# Editing a minibinder against the SET domain of PR domain zinc finger protein 1

The target was the SET domain of human PR domain zinc finger protein 1.

Target sequence: PRNLLFKYATNSEEVIGVMSKEYIPKGTRFGPLIGEIYTNDTVPKNANRKYFWRIYSRGELHHFIDGFNEEKSNWMRYVNPAHSPREQNLAACQNGMNIYFYTIKPIPANQELLVWYC

Starting binder: QTEEERQREAGGRLRARFENYLDHLGLADDLAAFVEHAVEDLVRQYAAAARRLAGRVSPEEVARRSDRVAARVARRYQRRLVRLVRRALRRRAQ

Modelled complex:
Amino acid sequence: PRNLLFKYATNSEEVIGVMSKEYIPKGTRFGPLIGEIYTNDTVPKNANRKYFWRIYSRGELHHFIDGFNEEKSNWMRYVNPAHSPREQNLAACQNGMNIYFYTIKPIPANQELLVWYC
Amino acid sequence: QTEEERQREAGGRLRARFENYLDHLGLADDLAAFVEHAVEDLVRQYAAAARRLAGRVSPEEVARRSDRVAARVARRYQRRLVRLVRRALRRRAQ
């Protein structure tokens, strides 16, 4: 995405986060999150669940979106969780059968995107 | 939407939040019992709030006030969860 930058580990090409490149207004929507689709019955044994996102239908778990495979996902997999409301600037919300990130406050340039779940 | 559905959805949202977070950190199994308890407690407190208000305010106001109770409970458990996560991650570093 043209208004975002990757954050890299020291002396590495490993992406460890996502930063704003420029100002982002409140209420901006990013997404959908892209990943492989699994139900409880089709999750591979010993699957790495680090990038699992849960999709609910009618109050029940319906499937997972798995962002593990970088070639089958998008940049949203790299956004780190917020640990407090103060540092949170994105909300991850299910809309339909998809996950979108919405800005909950204006984000100045060069700020890390930190998400918490709706 | 029924009151039972609202309760289930409130609990489900908390469960999804915590399980997504813990899966990301590799701690879902370690803290499964904590998540179960938090969801059960949130649902109990949601239901209690709804019972106190039923028949006294509109159904919309019951839902709004019950949601505020759920948000407060969720924030309390989130703080506890983060502390437990930090402790667990320190143990892994040893």

All structures and binding outcomes here came from computed predictions, not from measurements.

## The surface around target Trp116 and Tyr117

The first mutant was Y21I/Q78E. Binder Tyr21, in helix 1, had rested against target Pro81, His83, Trp116 and Tyr117 and hydrogen-bonded to His83, while binder Gln78, in helix 3, had bonded to Trp116. The prediction was that Y21I/Q78E strengthened binding, and it became the running best. Ile21 still met Trp116 and Tyr117, Glu78 kept the hydrogen bond, and binder His24 gained contacts with target Phe52, Trp53 and Tyr117. The smaller isoleucine may have let the helix settle closer, although neither edit was tested alone.

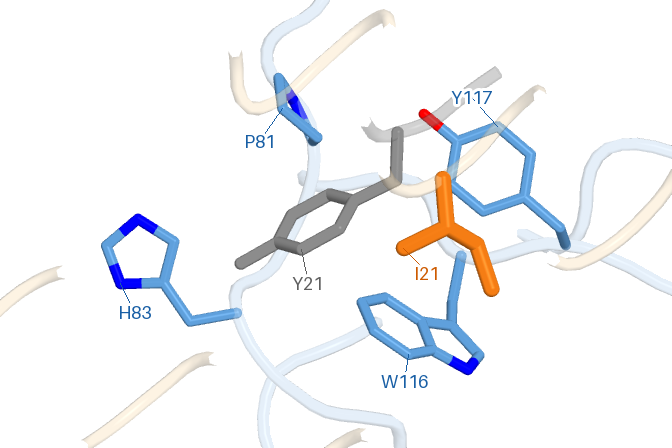
Y21I beside target Pro81, His83, Trp116 and Tyr117, with the old side chain gray, the new one orange and target residues blue. Dashes in these pictures mark polar contacts in a single prediction; the text counts only contacts that most of the models share.

Next came I21T/H24I/L89Q. Binder Ile21 had covered target Trp116 and Tyr117, His24 had hydrogen-bonded to target Phe52 and Tyr117, and Leu89 had touched target His83. The computed verdict was strongly unfavorable. The binder could not be placed reliably, perhaps because threonine offered less nonpolar surface and an isoleucine side chain could not replace the histidine's hydrogen bonds.

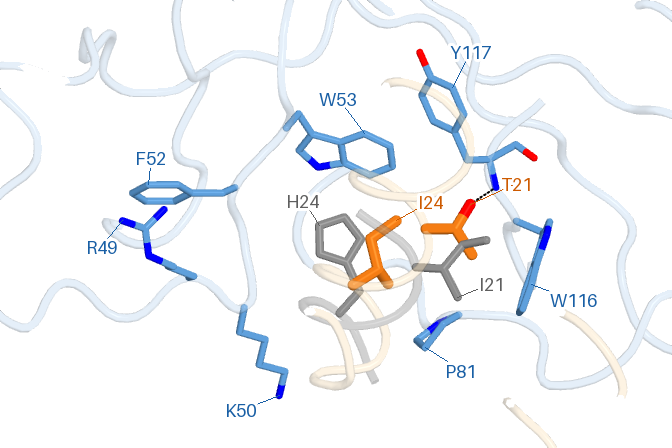
H24I and I21T with target Phe52, Trp53, Trp116 and Tyr117.

In G11A/A16G/V82E, binder Gly11 had lacked a steady partner, Ala16 had lain against target Tyr56, and Val82 against target Ser84. Binding was expected to be much weaker than the running best's. Gly16 made a backbone hydrogen bond to Tyr56, but Glu82 only grazed target Trp116, and binder Glu78 lost its bond to that ring. Glycine may have loosened the helix, and a carboxylate probably suited the aromatic surface poorly.

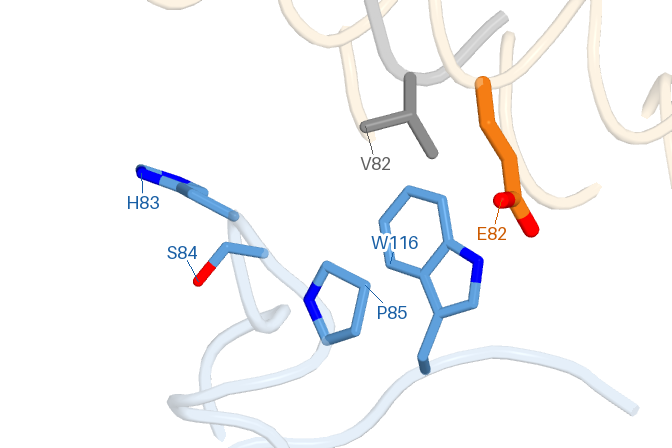
V82E with target His83, Ser84, Pro85 and Trp116.

Before N20W/E78V/V82M, binder Asn20 had hydrogen-bonded to the backbone and side chain of target Arg54, Glu78 had bonded to target Trp116, and Val82 had touched target Ser84. Set against the running best, this mutant was a far weaker binder in the prediction. Trp20 reached target Trp53, Pro81, Val115 and Tyr117, while Val78 and Met82 made little or no contact. The added packing apparently did not repay the lost hydrogen bonds.

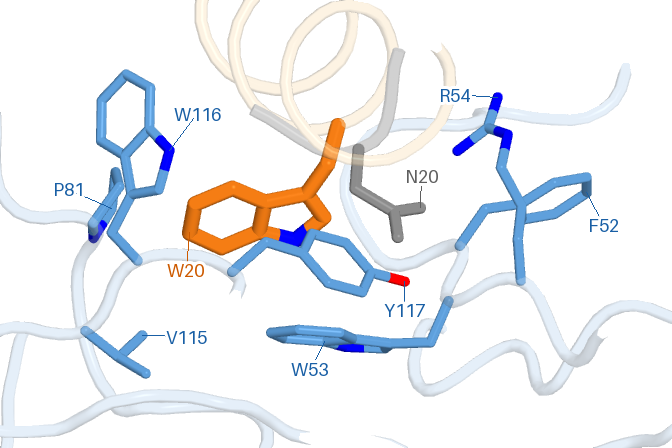
N20W with target Trp53, Arg54, Pro81, Val115 and Tyr117.

R17A/N20W/I21V changed three binder residues that had all touched target Tyr117, with Arg17 also bonding to its backbone. Modelled with the target, the mutant seemed a much weaker binder. No dependable arrangement emerged, so the cause was uncertain, but shortening two side chains while enlarging the one between them plausibly spoiled the fit around Tyr117.

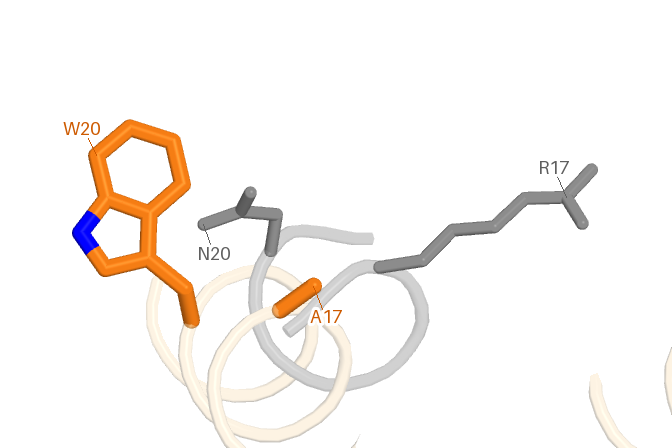
N20W and R17A, with the old binder laid onto the new pose.

## The edge at target Arg49 and Arg54

The mutant A28Y/R87E altered binder Ala28 in helix 2 and Arg87 in helix 3, neither of which had held a steady target contact. The pair left the predicted interaction about as it was and was not kept. Tyr28 leaned on target Arg49, and binder Asp23 and Asp29 formed salt bridges with it. Such contacts may be worth little when an arginine is already well solvated.

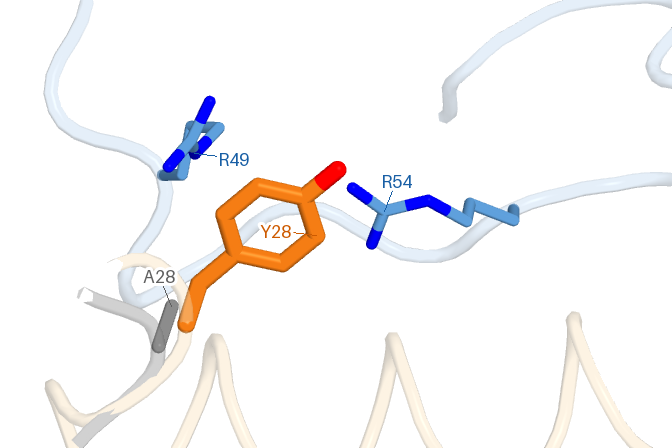
A28Y with target Arg49 and Arg54.

In R8N/A16T/D23E, binder Arg8 had formed a salt bridge with target Glu60, Ala16 had touched target Tyr56, and Asp23 had paired with target Arg54. The computed estimate was that these edits weakened binding. Glu23 preserved the aspartate's contacts, but Asn8 lost hold of the target and Thr16 only brushed Arg54 and Tyr56. The cost therefore probably arose at positions 8 or 16.

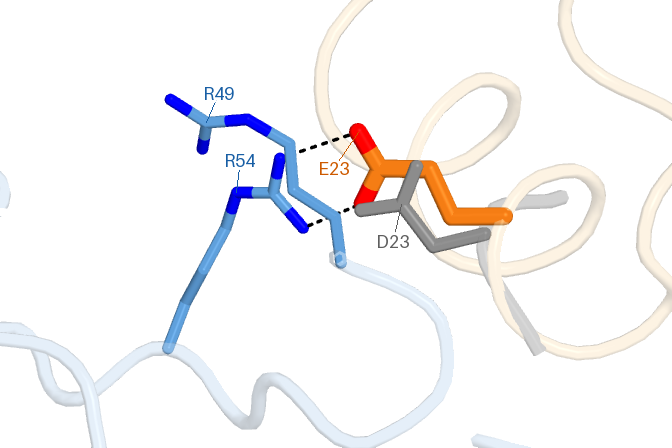
D23E with target Arg49 and Arg54.

H24Q/A28Y replaced binder His24, which had bonded to the target's Phe52 backbone and Tyr117 and lain against its Trp53, along with the unengaged Ala28. The predicted verdict was neutral, and the running best stood. Gln24 bonded to the backbones of target Lys50 and Phe52 but gave up Tyr117, while Tyr28 met target Arg49 and Arg54. Gains and losses may have roughly cancelled.

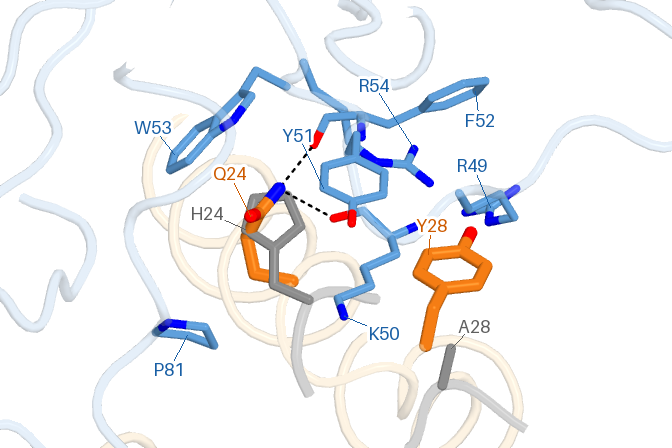
H24Q and A28Y with target Arg49, Lys50, Phe52, Trp53 and Arg54.

## Helix 1 along the target strand from Phe52 to Tyr56

A16G/R17M/I21R/A28L followed. Binder Ala16 had touched target Tyr56, Arg17 target Tyr117 and Cys118, and Ile21 target Trp116 and Tyr117, while Ala28 had been free. Binding was expected to fall far below the running best's. The model gave no trustworthy placement. A charge facing the aromatic rings, the loss of Arg17's hydrogen bond and a flexible glycine could each have contributed.

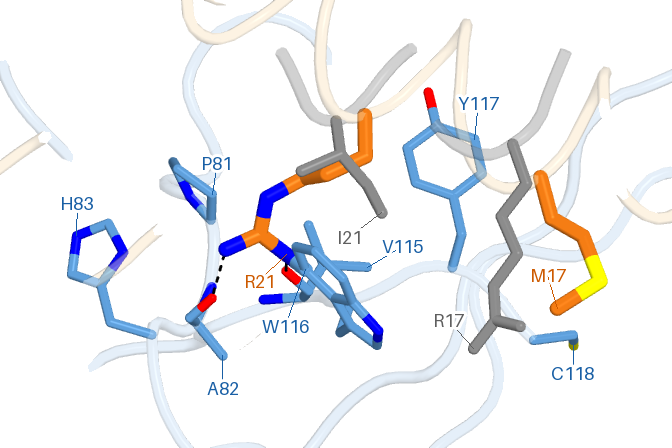
I21R and R17M with target His83, Trp116, Tyr117 and Cys118.

D23W/H24I removed binder Asp23, the salt-bridge partner of target Arg54, and His24, which had bonded to the backbone of target Phe52. Compared with the running best, the mutant was predicted to be a far weaker binder. Its position on the target was unresolved. Nonpolar replacements may have covered polar target groups without satisfying them.

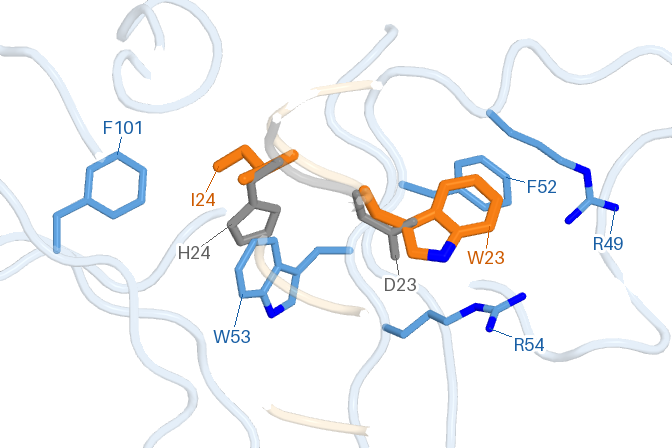
H24I and D23W near target Arg49, Phe52, Trp53 and Arg54, with the old binder laid onto the new pose.

D23Y/H24Y put tyrosines at the same binder positions, again replacing the partners of target Arg54 and Phe52. In the modelled complex it appeared to bind much more weakly, and no new contacts could be trusted. Tyrosine can form hydrogen bonds, but its hydroxyl sits beyond a large, rigid ring, probably too far out to serve where histidine had.

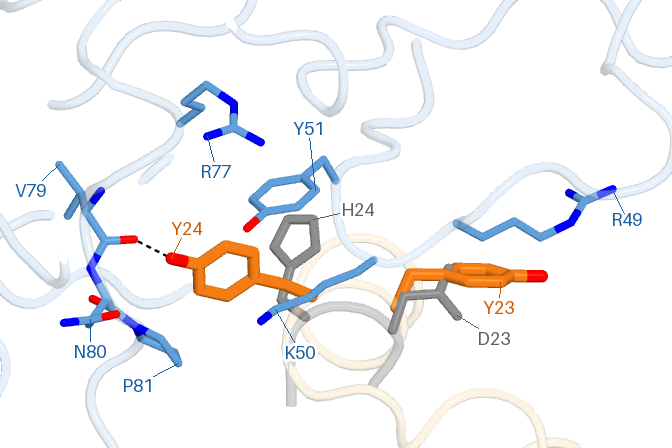
H24Y and D23Y with target Arg49, Lys50, Tyr51 and Pro81.

In G12S/N20V/I21Y, binder Gly12 had skimmed target Tyr56 and Gly59, Asn20 had bonded to target Arg54, and Ile21 had covered target Trp116 and Tyr117. Together the edits greatly weakened the predicted interaction, leaving no reliable docking. Tyr21 had been accommodated in the starting design, so suspicion fell more on valine's inability to form side-chain hydrogen bonds, or on crowding at position 12.

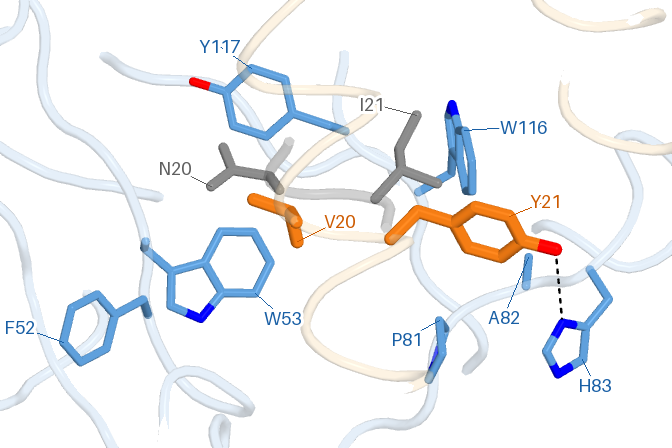
N20V and I21Y with target Trp53, Pro81, His83, Trp116 and Tyr117.

The next mutant was A16Q/D23S/L81F/R87E. Binder Ala16 had touched target Tyr56 and Asp23 target Arg49 and Arg54, while binder Leu81 and Arg87 had no steady partners. The prediction was stronger binding, and all four edits entered the running best. Gln16 bonded to the target's Arg54 backbone and Gln94 and lay against its Tyr56 and Tyr117. Ser23 hydrogen-bonded to Arg54, binder Phe81 reached target Trp116, and Glu87 stayed free. The longer polar reach at 16 and the aromatic contact at 81 were plausible contributors, though neither was isolated.

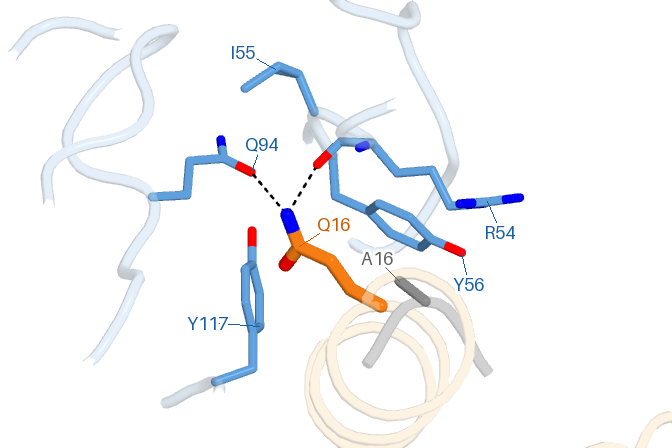
A16Q with target Arg54, Tyr56, Gln94 and Tyr117.

H24Q/A28Y/R80E was made on this background, where binder His24 had bonded to the target's Phe52 backbone and touched its Trp53 and Pro81. Binder Ala28 and Arg80 had made no lasting contact. The computed verdict was favorable, and the mutant became the running best. Gln24 added a bond to the backbone of target Lys50, Tyr28 rested on target Arg54, and Glu80 stayed unengaged. Because H24Q/A28Y had earlier been neutral, the gain may have depended on the new background or on the charge reversal at 80; the contacts did not settle which.

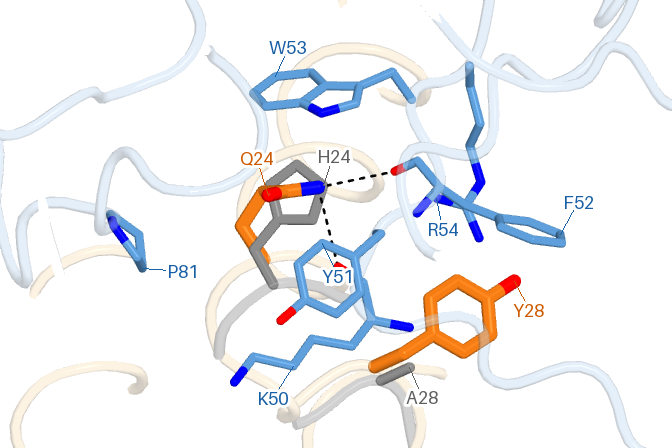
H24Q and A28Y with target Lys50, Phe52, Trp53, Arg54 and Pro81.

In Q16G/I21Y/Q24K, binder Gln16 had bonded to target Arg54, Gln94 and Tyr117, Ile21 had met target Trp116 and Tyr117, and Gln24 had bonded to target Lys50 and Phe52. Expected binding was far weaker than the running best's, and the binder found no dependable position. Glycine could not supply glutamine's side-chain bonds, and lysine probably fared badly near the target's Arg49, Lys50 and Arg54.

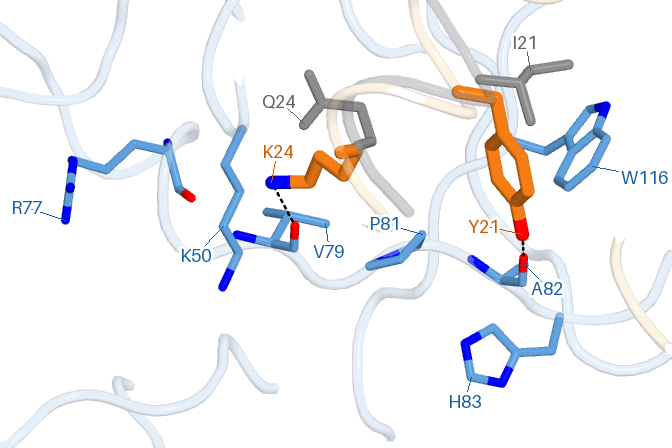
Q24K and I21Y with target Lys50, Pro81, His83 and Trp116.

## The supporting helices and the center of the interface

A33P/Y46F changed binder Ala33 and Tyr46, both in helix 2 and without steady target contacts. Set against the running best, it was computed to be an equivalent binder and was not carried forward. Neither new residue engaged the target, which probably explained the result, although proline can still cost a helix some stability.

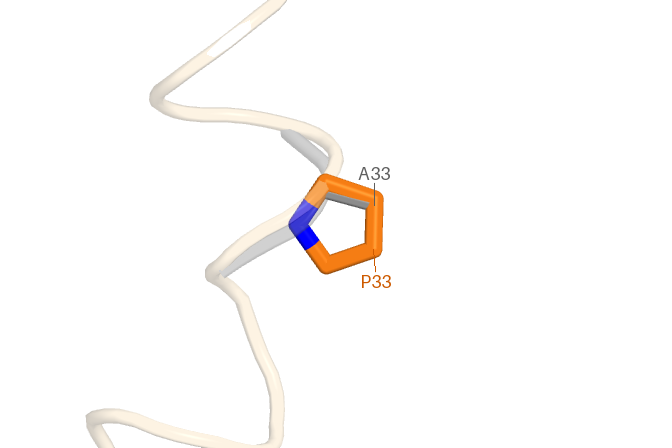
A33P in the binder.

In R17F/V82W, binder Arg17 had lain along target Tyr117 and Cys118 and bonded to the latter's backbone, while Val82 had touched target Pro85. The modelled mutant seemed a far weaker binder. It shifted on the target, with Phe17 against target Trp53, Trp116 and Tyr117 and Trp82 against target His83 and Trp116, and binder Arg8 lost contacts in the target's Arg58 to Glu60 loop. The large rings may have won their packing by pulling the binder out of register.

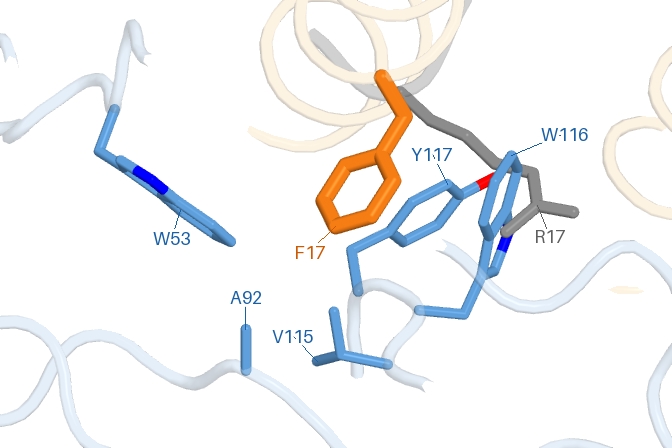
R17F near target Trp53, Trp116 and Tyr117, with the old binder laid onto the new pose.

N20Y/F81Q replaced binder Asn20, which had bonded to the target's Arg54 backbone and touched its Trp53 and Tyr117, and binder Phe81, which had met target Trp116. The pair sharply weakened the predicted interaction, and no reliable complex emerged. As with tryptophan and valine at position 20, losing asparagine's compact amide was a likely cause, here perhaps compounded by losing the ring at 81.

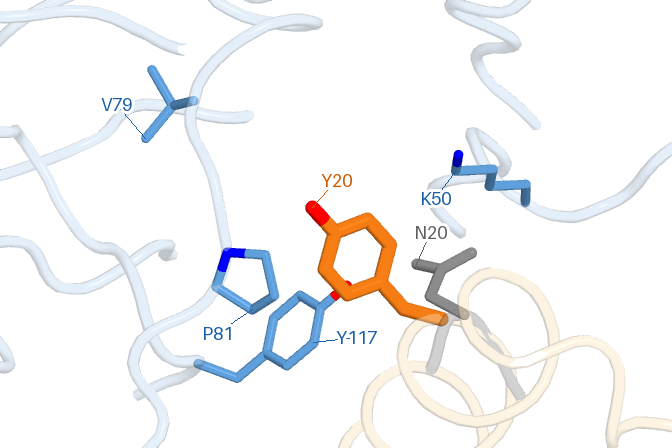
N20Y near target Lys50, Val79, Pro81 and Tyr117, with the old binder laid onto the new pose.

In I21Q/S23D/Q24N/E87R, binder Ile21 had covered target Trp116 and Tyr117, Ser23 had bonded to target Arg54, Gln24 had bonded to target Lys50 and Phe52, and Glu87 had been free. The prediction was that binding weakened slightly. Gln21 still touched Trp116 and bonded to the Tyr117 backbone, Asp23 restored the salt bridge to Arg54, Asn24 kept the glutamine's contacts, and Arg87 stayed free. The small loss may have reflected reduced nonpolar packing at 21.

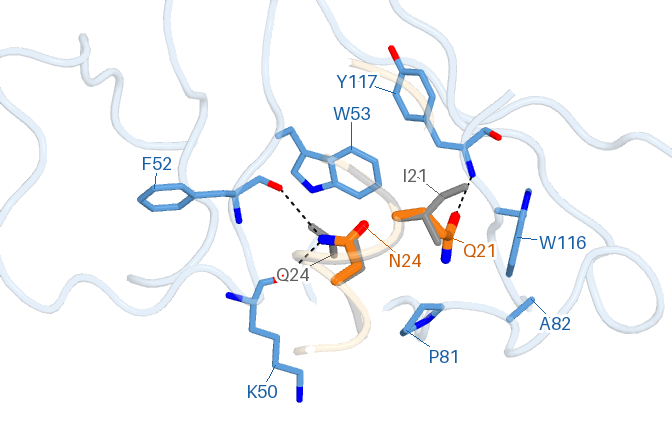
Q24N and I21Q with target Lys50, Phe52, Trp53, Trp116 and Tyr117.

## The interface as a whole

The best design overall was the one reached with H24Q/A28Y/R80E. It differed from the start by A16Q/Y21I/D23S/H24Q/A28Y/Q78E/R80E/L81F/R87E, and it was predicted to bind far better, through a confidently modelled interface.

Final binder: QTEEERQREAGGRLRQRFENILSQLGLYDDLAAFVEHAVEDLVRQYAAAARRLAGRVSPEEVARRSDRVAARVARRYEREFVRLVREALRRRAQ

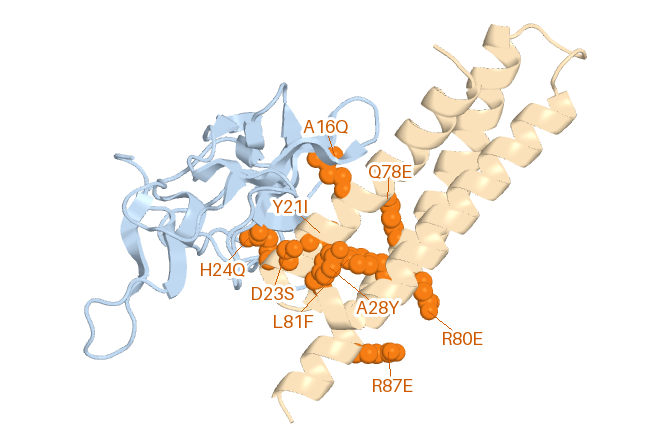
The final complex, with the target pale blue, the binder pale orange and the side chains that differ from the start as orange spheres.

The predictions favored an interface carried by binder helix 1, with amide side chains reaching the target's backbone. Binder Gln16 and Asn20 bonded to target Arg54, and Gln24 to target Lys50 and Phe52, with histidine or asparagine also workable at 24. Around target Trp116 and Tyr117, they favored arginine at binder position 17 and a compact nonpolar isoleucine at 21, supported by Phe81 from helix 3. At the edges, the favored design paired binder Arg8 with target Glu60, offered binder Glu19 and a small polar residue at 23 to target Arg54, and kept valine at 82.

The predictions disfavored mutants with glycine at binder position 16, nonpolar residues at 17, aromatic residues or valine at 20, aromatic residues at 23, or isoleucine, tyrosine or lysine at 24. These edits always came with others, so each warning remained an inference. Taken together, the models favored keeping the hydrogen bonds to the target's backbone and adding packing around them, and disfavored trading those bonds for bulk.